# Fitting an antibody to the charged helical face of ZapA

The site considered here, on the cell division protein ZapA from Desulfovibrio, poses a problem of mixed chemistry. Its helices display glutamates and aspartates beside arginines, with nonpolar side chains scattered among them. A binder that covers this surface displaces water from charges of both signs, and it has to repay that cost with contacts of its own.

Target sequence: MSLDNASRLTVLGTEIFFRPGADLERFRTVIGMVEERFAELKLRSHGAQTKDILLTYLALGLADDLLQAQKEQANVQNRIQNLLTQIEESESL

Starting antibody Fv: VH: EVQLVQSGAEVKKPGESLKISCKGSGYTFTNSFIGWVRQMPGKGLEWMGIIYPGPGYARYSPSFQGQVTISADKSITTAYLQWSSLKASDTAMYYCARRSIDEGEEAFDLWGQGTLVTVSS VL: DIVMTQTPLSSPVTLGQPASISCRSSQSQGFLLDEPYYSWLQQRPGQPPRLLIYEVSNRASGVPDRFSGSGAGTDFTLKISRVEAEDVGVYYCMQNDYRSRTFGGGTKVEIK

In silico complex, binder last:
Amino acid sequence: MSLDNASRLTVLGTEIFFRPGADLERFRTVIGMVEERFAELKLRSHGAQTKDILLTYLALGLADDLLQAQKEQANVQNRIQNLLTQIEESESL
Amino acid sequence: EVQLVQSGAEVKKPGESLKISCKGSGYTFTNSFIGWVRQMPGKGLEWMGIIYPGPGYARYSPSFQGQVTISADKSITTAYLQWSSLKASDTAMYYCARRSIDEGEEAFDLWGQGTLVTVSS
Amino acid sequence: DIVMTQTPLSSPVTLGQPASISCRSSQSQGFLLDEPYYSWLQQRPGQPPRLLIYEVSNRASGVPDRFSGSGAGTDFTLKISRVEAEDVGVYYCMQNDYRSRTFGGGTKVEIK
Repeated sequence: MSLDNASRLTVLGTEIFFRPGADLERFRTVIGMVEERFAELKLRSHGAQTKDILLTYLALGLADDLLQAQKEQANVQNRIQNLLTQIEESESL
Repeated sequence: EVQLVQSGAEVKKPGESLKISCKGSGYTFTNSFIGWVRQMPGKGLEWMGIIYPGPGYARYSPSFQGQVTISADKSITTAYLQWSSLKASDTAMYYCARRSIDEGEEAFDLWGQGTLVTVSS
Repeated sequence: DIVMTQTPLSSPVTLGQPASISCRSSQSQGFLLDEPYYSWLQQRPGQPPRLLIYEVSNRASGVPDRFSGSGAGTDFTLKISRVEAEDVGVYYCMQNDYRSRTFGGGTKVEIK
């Protein structure tokens, strides 16, 4: 199958090709997030950093957000488990 | 002249919808962020959220997530703040502010004149 | 969210005397370019906010040199070397992190 059947979206001036059936609305949201964060990093650098350095900081920031989200999810699970234990102790009395 | 001009004051009842506007002119609208700020009567400034009009991506302060909608129409260089159902506690002054993406001199360096929203029975 | 703690709440000042406003961020920085930006805003009575200082210490265009900003780490200061009548208003510190933006609670500067 040729690339002519692939969907195309532009990200930071680069065309990105997606397989047929990809959720393009979700990916437009993802692209918006990436472009917003890249613009912020570029502004903070005052033009002093190359695109590859800016992309590296972007990746680090997203990875840190993911770790924080995973930590918060684990905290929620722990609170749920504590609540279940309290309910079980109540029922045994 | 580079400016943000906001829509006029609004008097509304609880439960009504509202969409207020912030029109940017004199600069490249898609080459900036637009933020929204609430100031309740006699109170300080509260950050509501920001939009990057180029991709149309909006990000909200946790207090305002799900409470308002921020959008932009880049064909008319206008950002919007919208409520589906106003509450009396939404009575406040609302400001928009611009942050240029280019190497400009400041972050939120340009502010609209404000839109007073009054919500009462 | 990053909490910005601003002191004092009110700063009555004699004309021509200095004023100093402090702001503390609840968070130190992460990566170099990923750390919050800190700025100061002025809001005169009945007016929208106006940018005074950005990136801790840089004066915005048209801001008189009697305004100066300084700071390091999580502690930031706005100084007005000689308060004038037009300096009456509320001053806010602001942090700008790519995830969030928050304001300090404000400091009312008034002539006593």

Residues of the antibody's heavy and light chains carry the prefixes H: and L:, and residues without a prefix belong to ZapA. Numbering runs sequentially along each chain and follows no antibody scheme. Each mutant is made from, and compared with, the best design so far, called the baseline. Every structure and every verdict on binding here is predicted, and none is measured.

## 1. H:E103Y

The swap H:E103Y is computed to be neutral. In CDR-H3, the glutamate rests against the target's loop residue H46 and hydrogen bonds to the backbone of G47. Tyrosine gives up that bond and lies against both residues, so the added surface contact may roughly repay the lost polar one. The baseline keeps its glutamate.

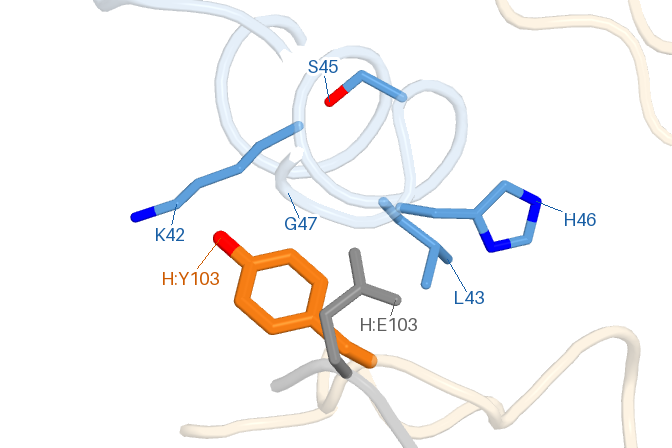
H:E103Y is shown with the old side chain in gray, the new one in orange, and target residues including H46 and G47 in blue. Only one of the repeated predictions is pictured each time, with dashes for its possible hydrogen bonds; only those that persist from model to model count as bonds in the text.

## 2. H:F33A + L:R101Y

This mutant is expected to be a weaker binder. In the baseline, the ring of H:F33 in CDR-H1 covers E36, A39 and E40, while L:R101 in CDR-L3 forms a salt bridge with E40. Alanine removes the ring, and tyrosine removes the charge. The mutant cannot be placed reliably on the target, so its contacts are unknown, and either loss could be responsible. Neither swap is kept.

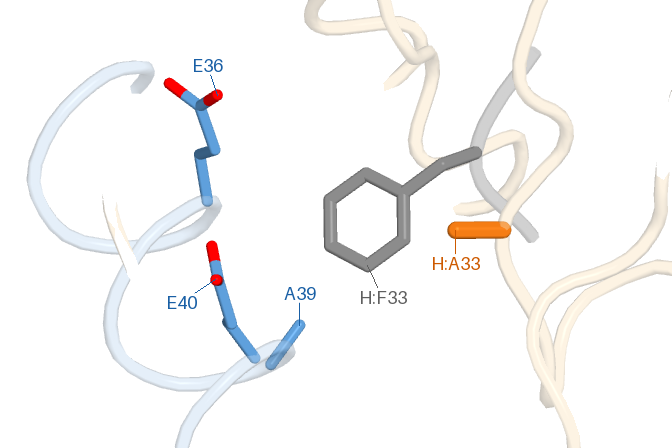
The H:F33A site is shown with target residues E36, A39 and E40.

## 3. H:E105I + H:E106V

Replacing these neighboring CDR-H3 glutamates is computed to be favorable. Neither acid has a lasting contact with ZapA. Afterwards, H:V106 sits against R44 and H:I105 grazes L43. Elsewhere, the backbone of H:G104 gains a hydrogen bond to H46, and L:Y98 gains one to E36.

An arginine has a hydrocarbon stem beneath its charged tip, so L43 and R44 together can offer a nonpolar surface that plausibly suits branched side chains. Shedding negative charge near an acid-rich helix may also help. The separate effects of the swaps are unknown, and both enter the baseline.

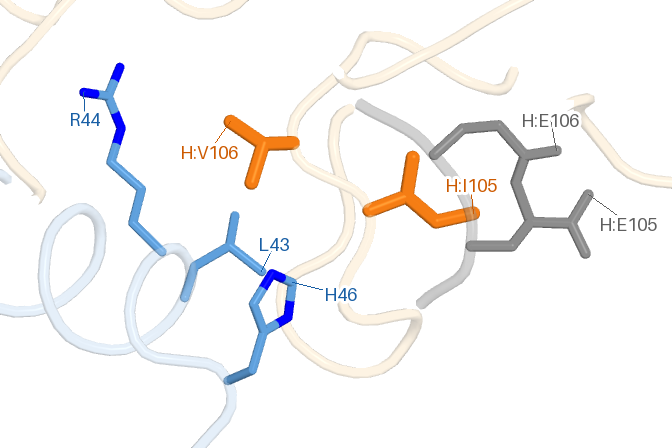
H:E105I + H:E106V is shown near target residues L43, R44 and H46, with the old binder laid onto the new pose.

## 4. H:I105V + L:L33Q

A weaker binder is expected from H:I105V + L:L33Q. Valine loses only the glancing contact with L43. The change in CDR-L1 is more extensive: L:L33 lies against R44, S45 and Y57 and makes a backbone hydrogen bond to R44, whereas glutamine holds no steady contact. Nearby L:F31 also leaves Y57. Losing the leucine's nonpolar fit seems the likelier cause, although the pair does not isolate it. The baseline stands.

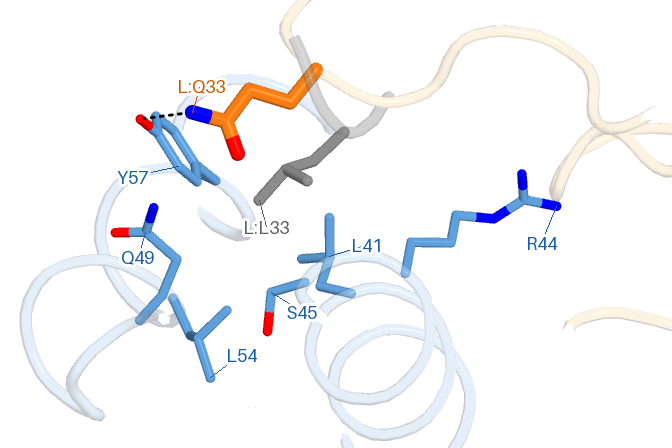
L:L33Q is shown among target residues including R44, S45 and Y57.

## 5. L:N96S

Predicted binding is essentially unchanged by L:N96S. This CDR-L3 residue makes a backbone hydrogen bond to R44, and serine preserves it. A bond made through the main chain can survive a change of side chain, which probably explains the tolerance. Asparagine stays.

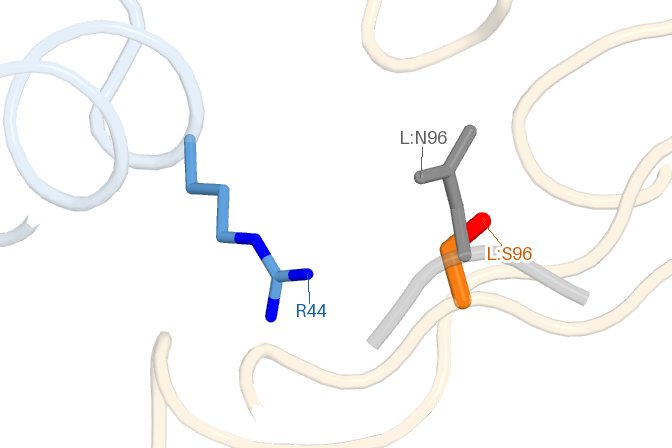
L:N96S is shown beside target residue R44.

## 6. H:F33K

H:F33K is computed to be unfavorable. Lysine forms salt bridges with E36 and E40, but it lacks the phenylalanine's contact with A39. H:Y52 also loses E35, H:R99 loses L43, and the bond from H:G104 to H46 disappears.

Pairing opposite charges requires partly stripping both of water, so a new salt bridge need not be a net gain. Here a broad ring over the alanine and the glutamate stems appears to be worth more, and the phenylalanine is retained.

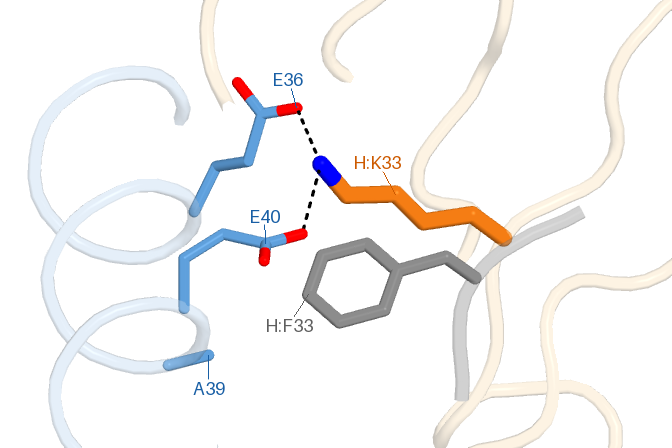
H:F33K is shown facing target residues E36, A39 and E40.

## 7. H:Y57I + H:R59A

This CDR-H2 mutant is expected to be a much weaker binder. In the baseline, H:Y57 lies across G32, M33 and E36, and H:R59 forms a salt bridge with E36. No dependable pose emerges for the mutant. Removing an aromatic face and a charge partner together may leave this end of the helix poorly held, but the blame cannot be divided. Both swaps are dropped.

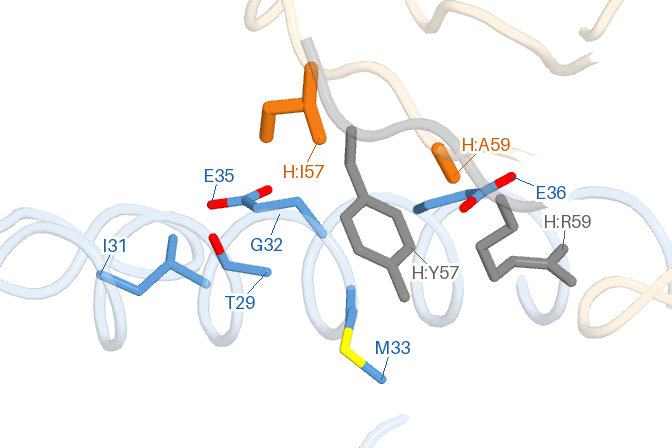
H:Y57I + H:R59A is shown with target residues including G32, M33 and E36.

## 8. H:P55S

With H:P55S, the antibody is expected to be a stronger binder. Proline in CDR-H2 simply touches G32, while serine keeps that contact and adds a hydrogen bond to its backbone. Glycine leaves the main chain unusually accessible, so a small hydroxyl group probably suits this spot. H:I101 also gains contact with A39, while H:F33 loses E36. The serine joins the baseline.

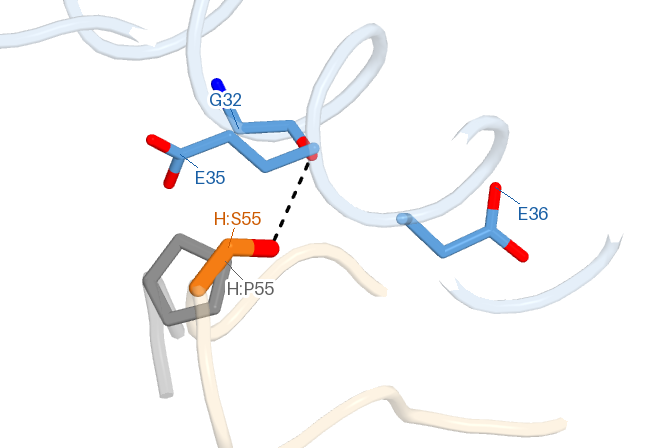
H:P55S is shown next to target residues G32, E35 and E36.

## 9. H:Y57N

The single swap H:Y57N is computed to be unfavorable. Asparagine still touches G32, M33 and E36, so the identity of the partners does not explain the result. A small polar amide may cover them less well than an aromatic ring while costing more to remove from water. Tyrosine remains.

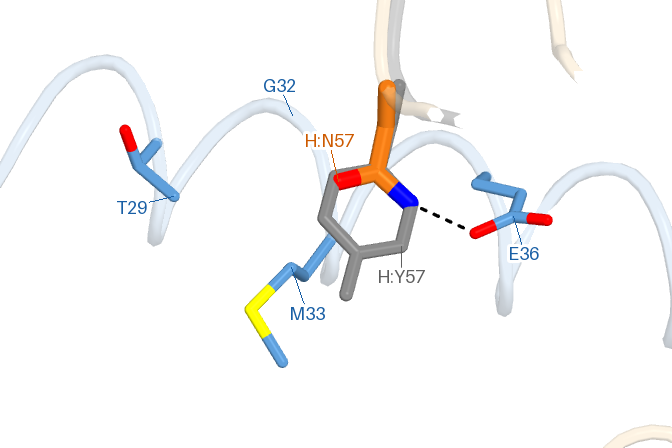
H:Y57N is shown against target residues T29, G32, M33 and E36.

## 10. H:V106W

H:V106W is computed to be strongly unfavorable. Valine in this baseline fits against L43 and R44, and tryptophan reaches E40 as well. However, L:D34 loses a salt bridge with R37, L:Y98 loses its hold on E36, and H:R59 comes close to the like charge of R37. L:D97 does gain a salt bridge with R44. The bulky ring seems to win local contact by disturbing the wider interface, and the baseline keeps valine.

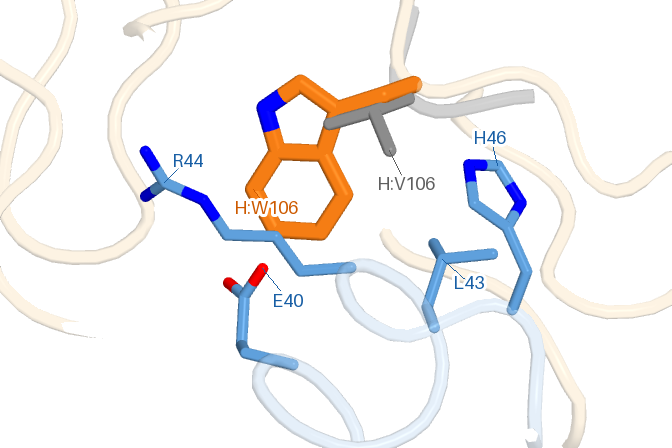
H:V106W is shown with target residues E40, L43, R44 and H46.

## 11. H:R99M + L:L32P

Together, H:R99M + L:L32P are expected to give a stronger binder. In CDR-H3, methionine retains the arginine's contact with L43 and gives up its salt bridge with E40, which now pairs with H:R59. In CDR-L1, proline loses the leucine's faint contact with Y57. L:Y37 gains a hydrogen bond to the backbone of R44, although L:F31 and L:L33 lose some contacts.

Methionine may serve the nonpolar surface of L43 without the cost of burying a charge, and proline may reshape its loop. Neither is tested alone, and both are carried forward.

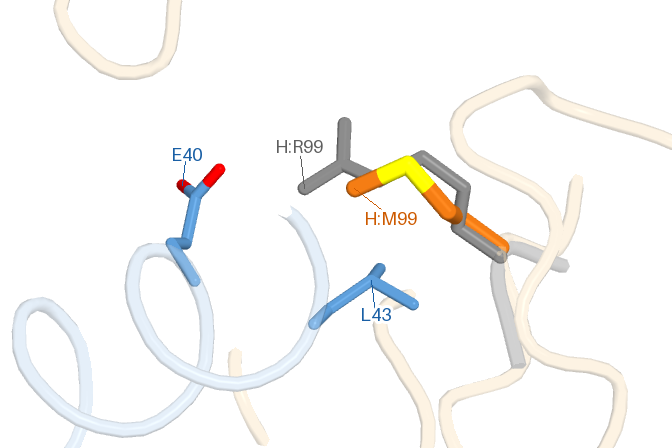
H:R99M is shown beside target residues E40 and L43.

## 12. L:D97N

L:D97N is computed to make no appreciable difference. Aspartate and asparagine alike only brush R44 from CDR-L3. Elsewhere, L:L33 regains S45, while L:F31 loses L60 and L:Y98 loses R44. The negative charge apparently contributes little at such a marginal contact, and the baseline is unchanged.

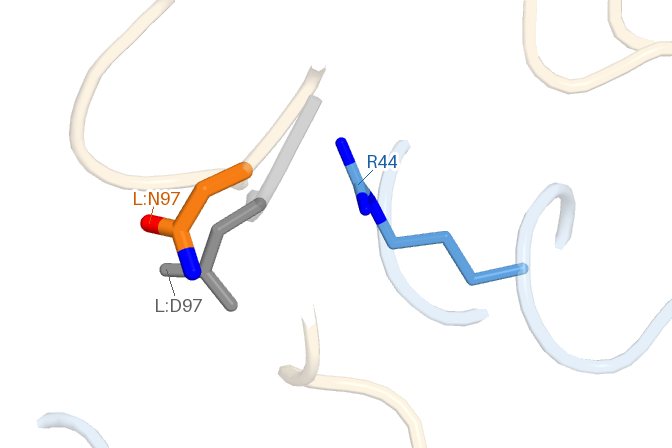
L:D97N is shown near target residue R44.

## 13. H:Y52V + H:R59K

This pair of CDR-H2 swaps is computed to be unfavorable. Lysine preserves the arginine's salt bridges with E36 and E40. Valine, however, reaches only E36, where tyrosine spans E35, E36 and A39, and H:S55 loses its hold on G32. The contacts point toward the missing ring, though a cost from lysine cannot be excluded. Neither swap is adopted.

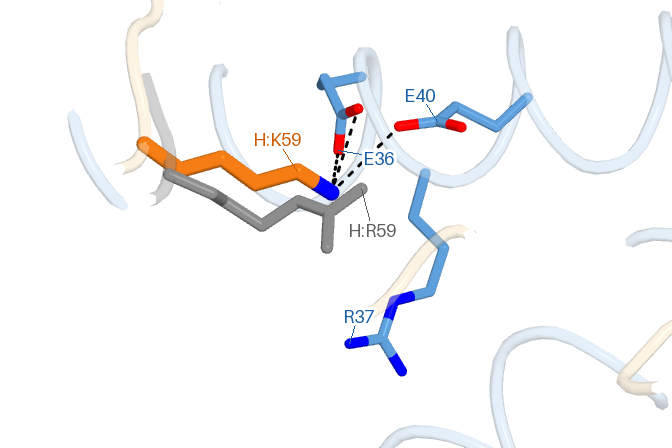
H:R59K is shown with target residues E36, R37 and E40.

## 14. H:Y52R + L:R99N

The mutant H:Y52R + L:R99N is expected to be a weaker binder. H:R52 gains a salt bridge with E36, but H:R59 loses its own, so the acid merely changes partners. The tyrosine's contact with E35 goes, as does the bond from H:S55 to G32. In CDR-L3, asparagine offers only a hydrogen bond to D65, where L:R99 pairs with both D64 and D65. Either swap could account for the decline, and the baseline stays as it is.

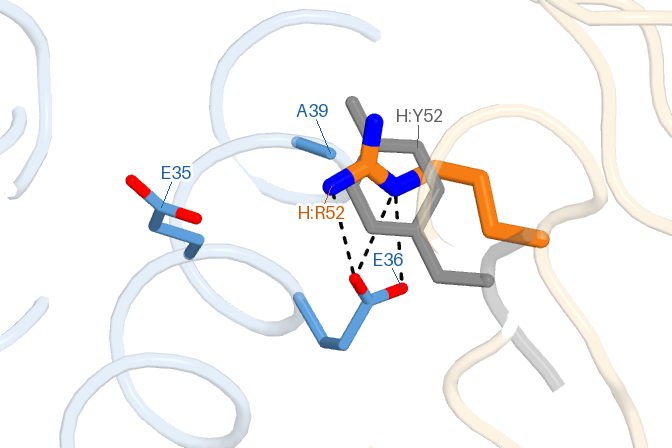
H:Y52R is shown facing target residues E35, E36 and A39.

## 15. H:F33V + H:M99W

A much weaker binder is expected from H:F33V + H:M99W. Valine makes no stable contact where phenylalanine covers A39 and E40. Tryptophan extends beyond the methionine's partner L43 to E40 and R44. Meanwhile H:Y52 shifts from E35 and A39 toward E40, and H:S55 loses its bond to G32. Shrinking one side chain while enlarging another probably moves the heavy chain out of register with the helix. Both swaps are discarded.

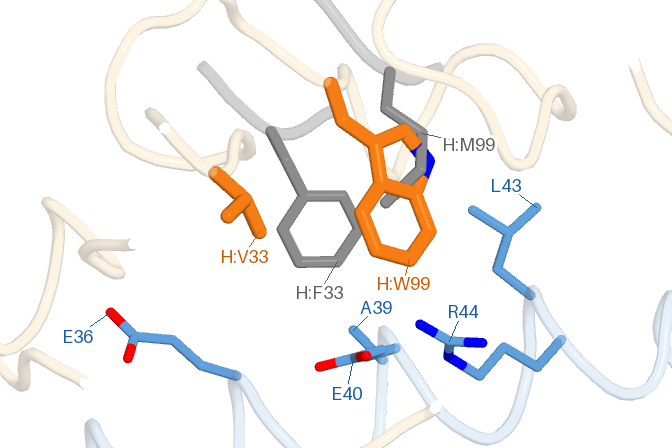
H:F33V + H:M99W is shown with target residues E36, A39, E40, L43 and R44.

## The resulting design and what ZapA asks of a binder

The best design is mutant 11, which carries H:P55S + H:R99M + H:E105I + H:E106V + L:L32P. It is expected to be a much stronger binder than the start, and its interface is predicted with moderate confidence.

Final sequence: VH: EVQLVQSGAEVKKPGESLKISCKGSGYTFTNSFIGWVRQMPGKGLEWMGIIYPGSGYARYSPSFQGQVTISADKSITTAYLQWSSLKASDTAMYYCARMSIDEGIVAFDLWGQGTLVTVSS VL: DIVMTQTPLSSPVTLGQPASISCRSSQSQGFPLDEPYYSWLQQRPGQPPRLLIYEVSNRASGVPDRFSGSGAGTDFTLKISRVEAEDVGVYYCMQNDYRSRTFGGGTKVEIK

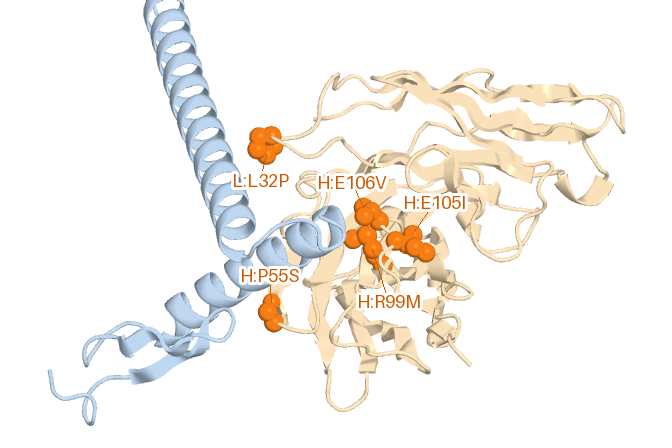
The whole final complex is shown with ZapA in pale blue, the antibody in pale orange, and the side chains that differ from the start as orange spheres.

Along the helix from G32 to E40, the predictions favor aromatic rings at H:F33, H:Y52 and H:Y57, with a small hydrogen bonding side chain, H:S55, at the exposed backbone of G32. Single swaps support all of these except H:Y52, which is changed only in pairs. Around L43 and R44, they favor nonpolar side chains of moderate size, as at H:M99 and H:V106, and the leucine L:L33 appears to suit Y57.

The favored model places positive charge where it has acidic partners: H:R59 at E36 and E40, L:R101 at E40, and L:R99 at D64 and D65. These residues are altered only alongside others, so their individual worth is less certain. H:E103, L:N96 and L:D97 each tolerate the one replacement tried.

The predictions argue against shrinking the aromatic residues, trading them for positive charges merely because acids lie nearby, or placing tryptophan beside L43 and R44. For all its charge, this surface is predicted to prefer a closely fitting aromatic and aliphatic cover, supported by well-placed salt bridges and hydrogen bonds.